# Binder design review: a YkoF-like protein from Petrotoga

The target was the Thiamin/hydroxymethyl pyrimidine-binding YkoF putative domain-containing protein from Petrotoga.

Target sequence: MLDGTNNETKKVCDFSCSMALYPLGTDDYVRIISDAIIKLRELKNIEITVGKMNTVVKGSKEDIFKAMNLITDEAQKRGSFALNITISNVCGLT

Starting minibinder: SKREEVEEMLAEIRAQMEAAGIKIDEKKWEKLRKKLEAAAAAPEKDLEKKIDEALDAFNDIMKPPKGNEKAIQIVYSFLSMLDAIFIKPLNN

Structure prediction before any mutation:
């Protein structure tokens, strides 16, 4: 199966960041989570995967930390929260 | 078809809610079903609005304070399937 190319040659991402947002003490947790994900999709130079247990963002270190700033800023506007984060330099984390 | 995917999505989410002991208001459930069916039938220009309406319907179903870990996991499952059915195809 070696056709002389790596069709998926270079991954552009250095890091992956798995994020699970847990709004606390609110009836609106569905909207808070969905609105945060909508905001994440507006970021450039990242790949976002909305998983069944979390949301994974892949990109450069700078862009991963920008995404973390964004989600925490948006969540703090809405109330108390917990945020589970896993960062890896292996982009295949999902 | 998107309609078939919506039916599978609804069945999966309902199963997760029942397994978690979440009581389901049938009137609110039918409202969610109708909003998702409308999204499946909507032209691309109206899709964002139909998805937002489905999110509001789902929010109303989950609204009683049941923000335990399982309820939030169900929210992520819902959002993941919504993305796969309606959003990801638009970006490919």
């Amino acid at each position: 199966m070696l056709d002389g190319t790596n069709n998926e040659t270079k991954k552009v991402c250095d890091f992956s960041c798995s994020m699970a947002l847990y709004p606390l003490g609110t009836d609106d947790y569905v909207r808070i989570i969905s609105d945060a994900i909508i905001k994440l999709r507006e970021l450039k130079n990242i790949e976002i995967t909305v998983g069944k247990m979390n949301t994974v963002v892949k990109g450069s270190k700078e862009d991963i930390f920008k995404a973390m700033n964004l989600i925490t800023d948006e969540a703090q506007k809405r109330g108390s929260f917990a945020l589970n984060i896993t960062i890896s330099n292996v982009c295949g984390l999902t | 078809s998107k309609r078939e995917e919506v039916e599978e999505m609804l069945a999966e989410i309902r199963a997760q809610m029942e397994a978690a002991g979440i009581k389901i208001d049938e009137k609110k459930w039918e409202k969610l079903r109708k909003k998702l069916e409308a999204a499946a039938a909507a032209p691309e220009k109206d899709l964002e609005k139909k998805i937002d309406e489905a999110l509001d319907a789902f929010n109303d179903i989950m609204k009683p304070p049941k923000g335990n870990e399982k309820a939030i996991q169900i929210v992520y499952s819902f959002l993941s399937m919504l993305d796969a059915i309606f959003i990801k195809p638009l970006n490919n």

All structures and binding effects here were predicted by computation, not measured.

## The contacts of binder helices 3 and 4

The first mutant was L55R/M62G/I87V. Binder Leu55 had packed on target Arg31 and Ser34, Met62 on Tyr29 and Val30 with a backbone hydrogen bond to Tyr29, and Ile87 on Arg41. Predicted binding was far weaker than for the starting design, which remained the baseline. No reliable complex emerged, perhaps because nonpolar surface was removed and a positive charge placed beside target Arg31.

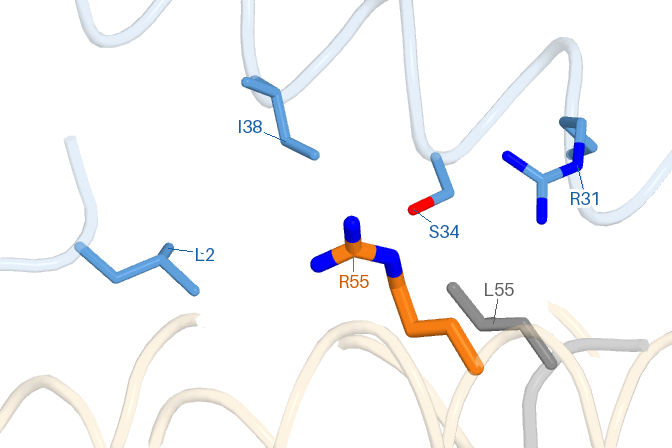
L55R near target Arg31, Ser34 and Ile38, with the old side chain gray, the new one orange and target residues blue. The close-ups each come from a single predicted structure, whose polar contacts are dashed; the text counts only contacts that most of the models share.

P65R/V75I/D83H replaced binder Pro65, which lay against target Asp27, Val75, which touched Tyr29 and Val30, and Asp83, which formed a salt bridge with Arg41 and touched Val50. The modelled interaction got much weaker, with no dependable placement. Removing the acid opposite target Arg41 was one plausible cause.

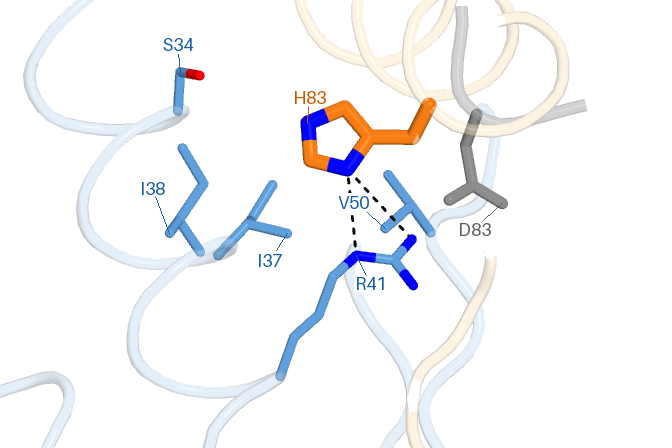
D83H with target Ile37, Arg41 and Val50.

In D56E/Q73R/I87V, binder Asp56 had been salt-bridged to target Arg31, Gln73 had grazed Lys52 and Met53, and Ile87 had rested on Arg41. The combination was predicted to weaken binding. Binder Glu56 and Val87 scarcely reached their respective arginines, and Arg73 gained nothing, so looser contact with the target's arginines may have been responsible.

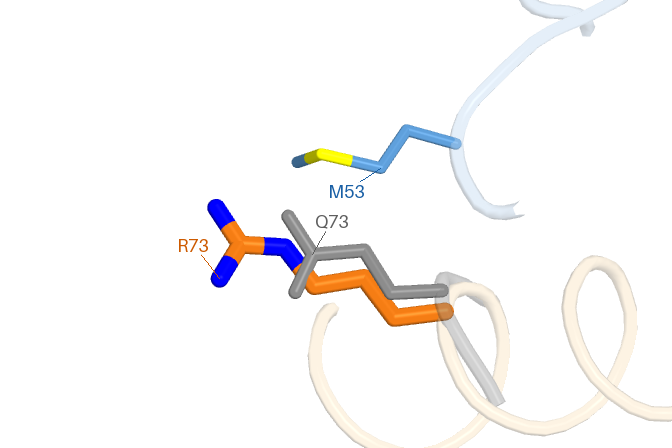
Q73R beside target Met53.

D56F/E69V/L79K changed binder Asp56, the partner of target Arg31, along with Glu69, marginally near Tyr22, and Leu79, packed on Ser34. Computed binding fell sharply, and the binder's position was uncertain. Phenylalanine could not form the salt bridge, and lysine probably brought charge too near the target's nonpolar residues.

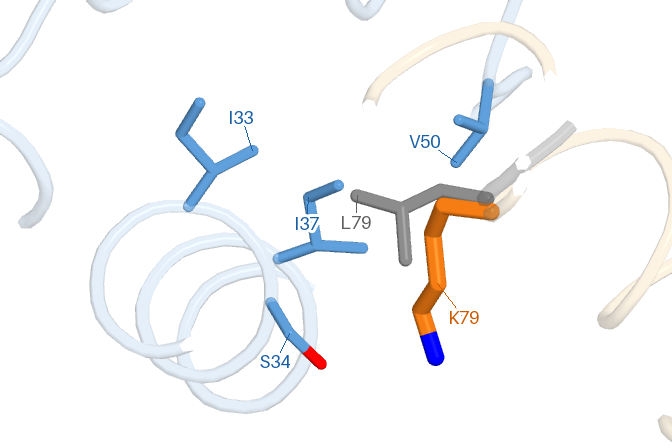
L79K among target Ile33, Ser34, Ile37 and Val50.

Next came F58K/G67E/I72T. Binder Phe58 had covered target Val30, Ile72 had touched Tyr22 and Tyr29, and Gly67 had no persistent partner. These substitutions were predicted to weaken binding greatly and gave no trustworthy arrangement. Making hydrophobic contacts polar likely hurt, as might restricting a flexible loop glycine.

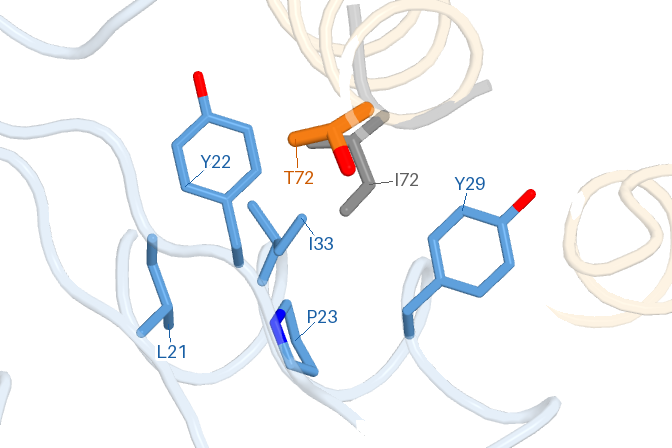
I72T near target Tyr22, Tyr29 and Ile33.

## The strands and helix around binder position 76

Before N59R/Y76A/D83E, binder Asn59 hydrogen-bonded to target Asp28 and touched Val30 and Arg31, while Asp83 paired with Arg41. Binder Tyr76 hydrogen-bonded to the target's Leu21 backbone and packed on Ile33, Lys52, Met53 and Asn54. The modelled interaction became far weaker, without a well-defined complex. Losing the tyrosine's ring and hydroxyl was a likely contributor, though it was not tested alone.

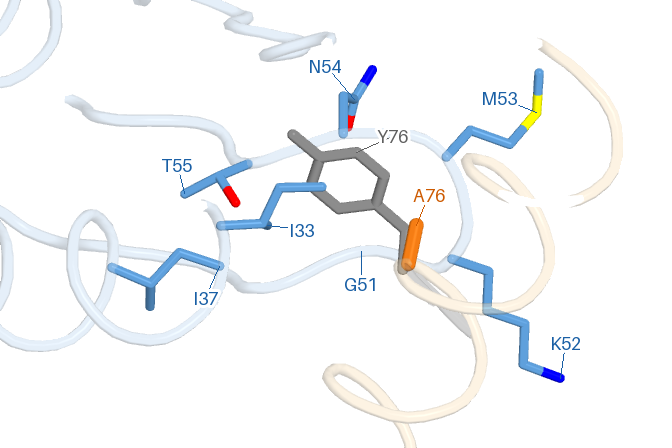
Y76A laid onto the earlier design's pose, with target Ile33, Lys52, Met53 and Asn54.

V75A/Y76N/L79F altered that tyrosine together with binder Val75, on target Tyr29 and Val30, and Leu79, on Ser34. Predicted binding weakened. Binder Phe79 extended to target Ile37, Ile38 and Val50, and binder Gln73 and Ser77 picked up Met53 and Lys52. However, binder Ala75 lost target Val30, and Asn76 kept only Lys52. The added packing apparently could not replace what the smaller side chains gave up.

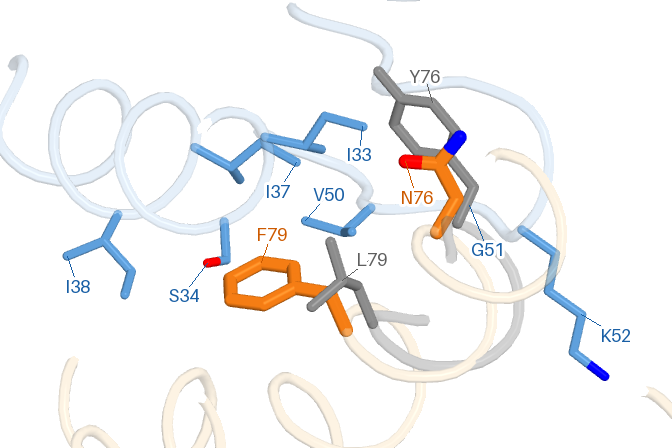
Y76N and L79F with target Ile33, Ser34, Ile37, Val50 and Lys52.

Y76L/L79D/D83E involved the binder residues facing target Leu21 and Ile33, Ser34, and Arg41, respectively. A large loss of binding was predicted, and no placement was convincing. Leucine could not supply the tyrosine's hydrogen bond, and a partly buried aspartate would be costly to strip of water.

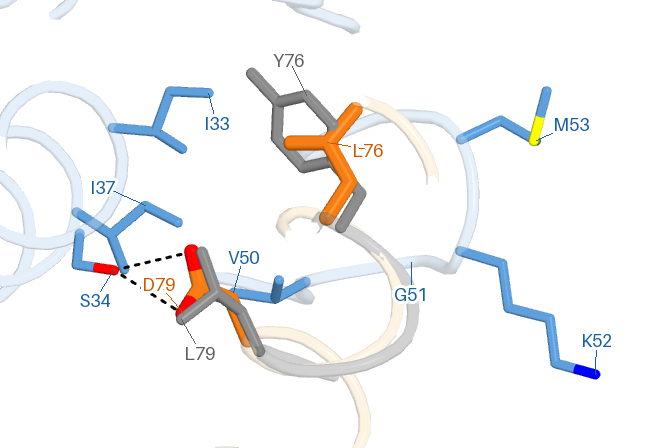
Y76L and L79D near target Ile33, Ser34, Ile37 and Met53.

## The target's Asp27–Ser34 stretch

N59H/E69P/Q73L replaced binder Asn59, hydrogen-bonded to target Asp28, and the peripheral Glu69 and Gln73, which brushed Tyr22 and Lys52/Met53. The modelled interaction was much weaker, and the complex unresolved. Histidine may have fitted poorly, or proline may have disturbed binder helix 4.

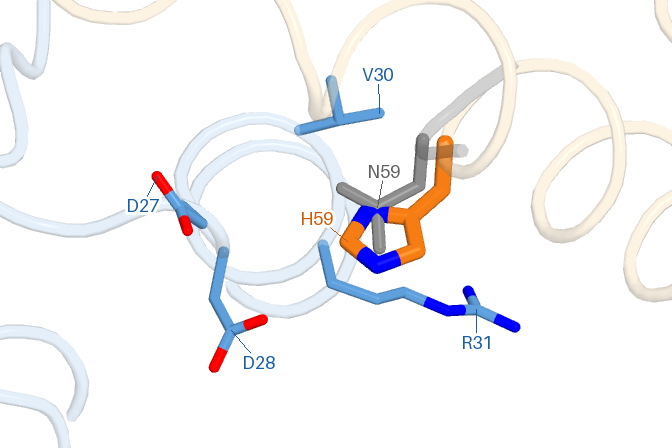
N59H beside target Asp28, Val30 and Arg31.

In N59Q/L79N/S80N, binder Asn59 had bonded to target Asp28 and Leu79 had touched Ser34. Binder Ser80 had hydrogen-bonded to the target's Val50 backbone and packed along Val50–Lys52. This mutant was predicted to strengthen binding and became the baseline.

Binder Asn79 hydrogen-bonded to target Ser34 and touched Ile37, Asn80 kept the Val50 backbone bond, and Gln59 traded Asp28 for the Arg31 backbone. Binder Ile72 shifted from target Tyr29 to Ile33, Val75 also reached Ile33, and Tyr76 reached Ile37. A compact, neutral partner for the serine may have seated helix 4 better, although no substitution was isolated.

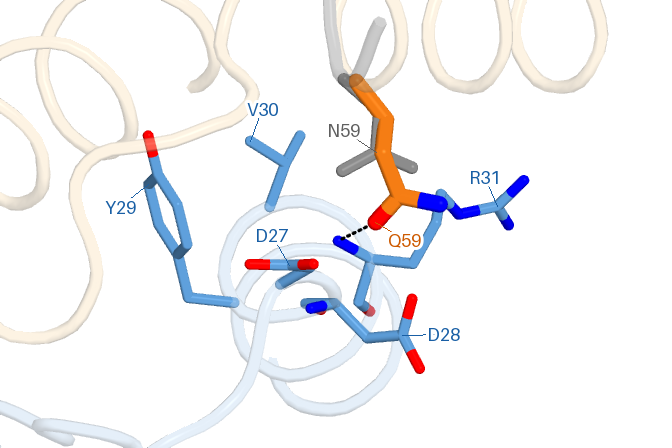
N59Q with target Asp28, Val30 and Arg31.

M62Y/K66G/S77E was made on this baseline, where binder Met62 touched target Val30 and bonded through its backbone to Tyr29, Lys66 lay on Asp27, and Ser77 skimmed Lys52. The modelled interaction got weaker. Binder Gly66 and Gly67 made backbone hydrogen bonds to target Tyr29, and Glu77 touched Lys52. Binder Tyr62 lacked the earlier bond, however, while Ala71 left target Tyr29 and Tyr76 left Ile37. The loop's rearrangement seemed to cost more than it returned.

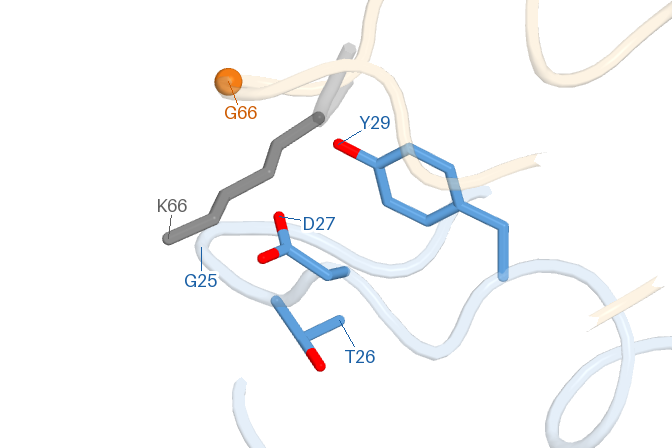
K66G near target Thr26, Asp27 and Tyr29.

Q16E/Q59N/P65V changed binder Gln16, which had no steady contact, Gln59, bonded to the target's Arg31 backbone, and Pro65, by then only just touching Tyr29. Predicted binding strengthened greatly, making this the baseline, with Asn79 and Asn80 retained.

Binder Asn59 recovered target Asp28, and Val65 made a backbone hydrogen bond to Tyr29, possibly helped by the backbone NH that proline lacks. Binder Glu16 still had no partner, but Glu12 gained a salt bridge to target Lys52, Asp52 a backbone bond to Arg31, and Met62 packing on Tyr29. The reversion at 59 suggested that glutamine had not driven the earlier gain.

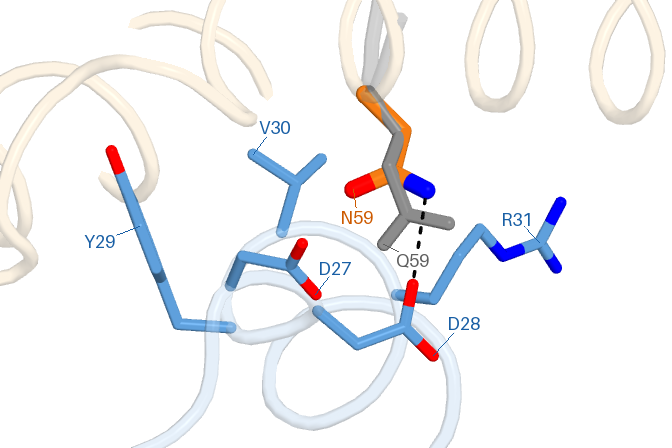
Q59N with target Asp28, Val30 and Arg31.

## The charged rim and neighbouring packing

E12D/L55R/Q73S acted on binder Glu12, paired with target Lys52, Leu55, packed on Arg31 and Ser34, and Gln73, at the fringe of Lys52 and Met53. It was predicted to weaken binding severely. The shorter Asp12 lost its salt bridge, Ser73 stayed marginal, and Arg55 sat close to target Arg31 and Arg41. Repulsion was a likely factor, consistent with the earlier L55R mutant.

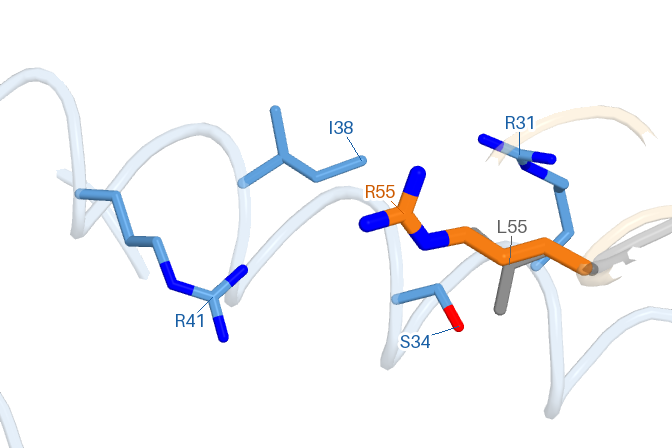
L55R among target Arg31, Ser34, Ile38 and Arg41.

V65I/N79W/N80T replaced binder residues hydrogen-bonded to target Tyr29, Ser34 and the Val50 backbone, respectively. Computed binding declined. Binder Ile65 kept its bond, Trp79 still bonded to target Ser34 and added Ile38, and Thr80 switched to the Gly51 backbone. Binder Glu12 lost target Lys52, and Leu55 and Asn59 lost their packing on Arg31, suggesting that the bulky ring or the shifted bond displaced the binder.

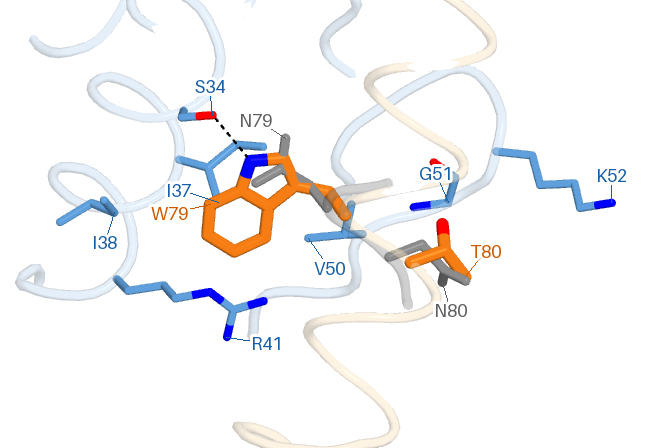
N79W and N80T with target Ser34, Ile37, Ile38, Val50 and Gly51.

For D56E/V65A/I72V, the old contacts were binder Asp56's salt bridge to target Arg31, Val65's backbone bond to Tyr29, and Ile72's packing on Tyr22 and Ile33. The modelled interaction was essentially unchanged, and the baseline stayed. Binder Glu56 and Val72 kept their partners, whereas Ala65 hardly touched target Tyr29. Binder Lys66 took over Lys63's salt bridge to target Asp27 and touched Thr26, perhaps offsetting lost packing by Leu55 and Met62. Glu56 could thus hold the bridge it had missed earlier.

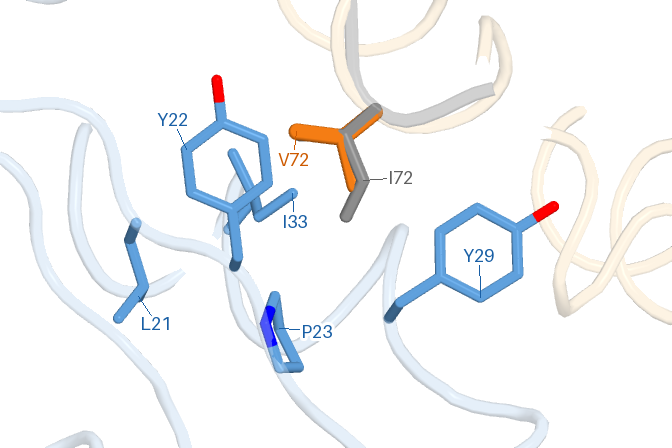
I72V near target Tyr22, Tyr29 and Ile33.

N59L/E69Q/Q73K changed binder Asn59, bonded to target Asp28, plus Glu69 and Gln73, lightly touching Tyr22 and Lys52/Met53. Much weaker binding was predicted. Binder Leu59 still packed on target Val30 and Arg31 but could not bond to Asp28; Gln69 stayed marginal and Lys73 touched Met53. The backbone bonds of binder Asp52 and Met62 also disappeared, so a polar residue at 59 may help to position helix 3.

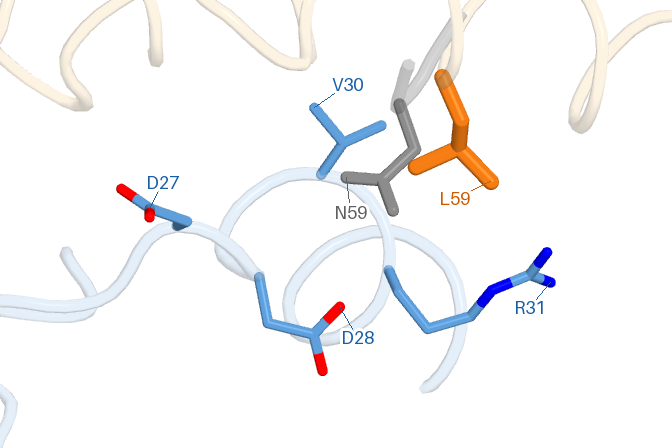
N59L beside target Asp28, Val30 and Arg31.

## The target's Arg41 and Val50 region

Y76W/N79K/D83N replaced binder Tyr76, bonded to the target's Leu21 backbone, Asn79, bonded to Ser34, and Asp83, paired with Arg41. The modelled interaction weakened drastically, leaving no credible complex. Tryptophan may have been too large, lysine again put charge at 79, and asparagine could not form a salt bridge.

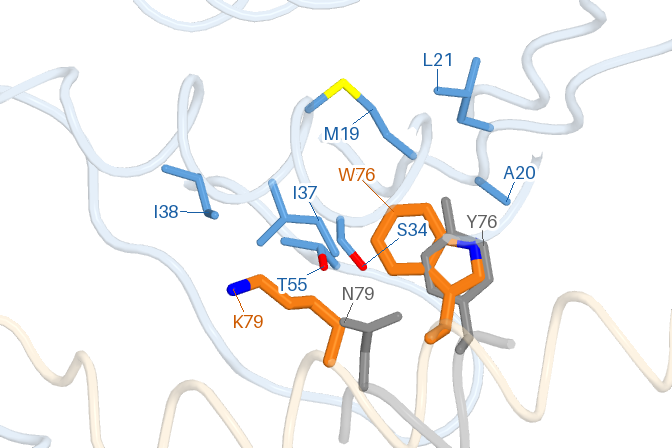
Y76W and N79K with target Leu21, Ser34 and Ile37.

In D52E/N80G/D83E, binder Asp52 had held target Arg31 by a salt bridge and a backbone bond, Asn80 had bonded to the Val50 backbone, and Asp83 had paired with Arg41. Predicted binding dropped steeply. Both glutamates kept their salt bridges, but binder Glu52 lost the backbone bond and approached target Asp35, while Gly80 almost lost Val50. Charge repulsion and the missing hydrogen bonds probably outweighed the preserved pairs.

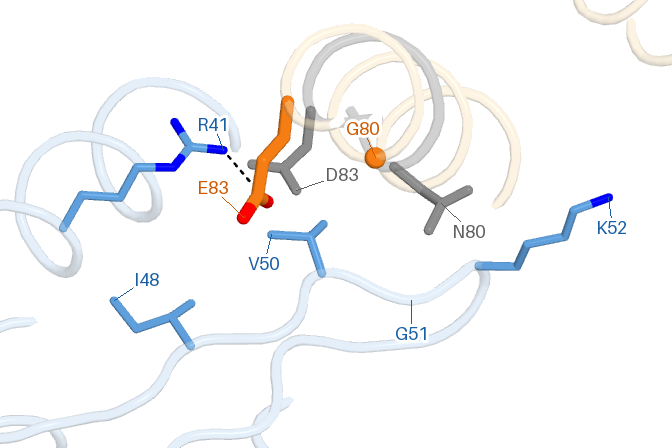
D83E and N80G with target Arg41, Val50, Gly51 and Lys52.

## What the target favors

The best design came from the Q16E/Q59N/P65V mutant. It differed from the start by Q16E/P65V/L79N/S80N and was predicted to bind far more strongly, with a well-defined interface.

Final sequence: SKREEVEEMLAEIRAEMEAAGIKIDEKKWEKLRKKLEAAAAAPEKDLEKKIDEALDAFNDIMKPVKGNEKAIQIVYSFNNMLDAIFIKPLNN

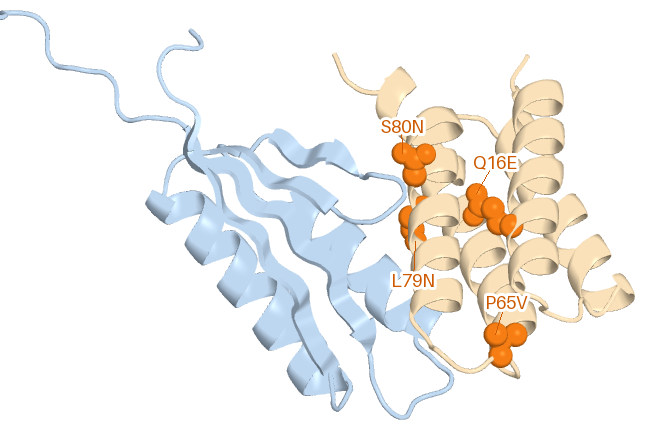
The final complex, with the target pale blue, the binder pale orange and side chains that differ from the start as orange spheres.

Because substitutions always came in groups, preferences at single positions remained inferences. At the centre, the predictions favored binder Tyr76, whose ring packed on target Ile33, Ile37, Met53 and Asn54 while it hydrogen-bonded to the Leu21 backbone. Around it they favored nonpolar residues at binder 58, 62, 72 and 75 against target Tyr22, Tyr29, Val30 and Ile33, with Leu55 and Ile87 against the arginines.

Small, neutral hydrogen-bonding side chains suited binder 59, 79 and 80, with asparagines meeting target Asp28, Ser34 and the Val50 backbone. Valine at binder 65 accompanied a backbone bond to target Tyr29. At the rim, the models favored binder Asp52 and an acid at 56 for target Arg31, Asp83 for Arg41, Glu12 for Lys52, and a loop-side lysine for Asp27.

The predictions argued against replacing binder Tyr76, putting arginine at 55, charge or a large ring at 79, or glycine at 80, and lengthening the acid at 52 toward target Asp35. Extra packing at one position did not bring stronger predicted binding when hydrogen bonds or salt bridges elsewhere were lost.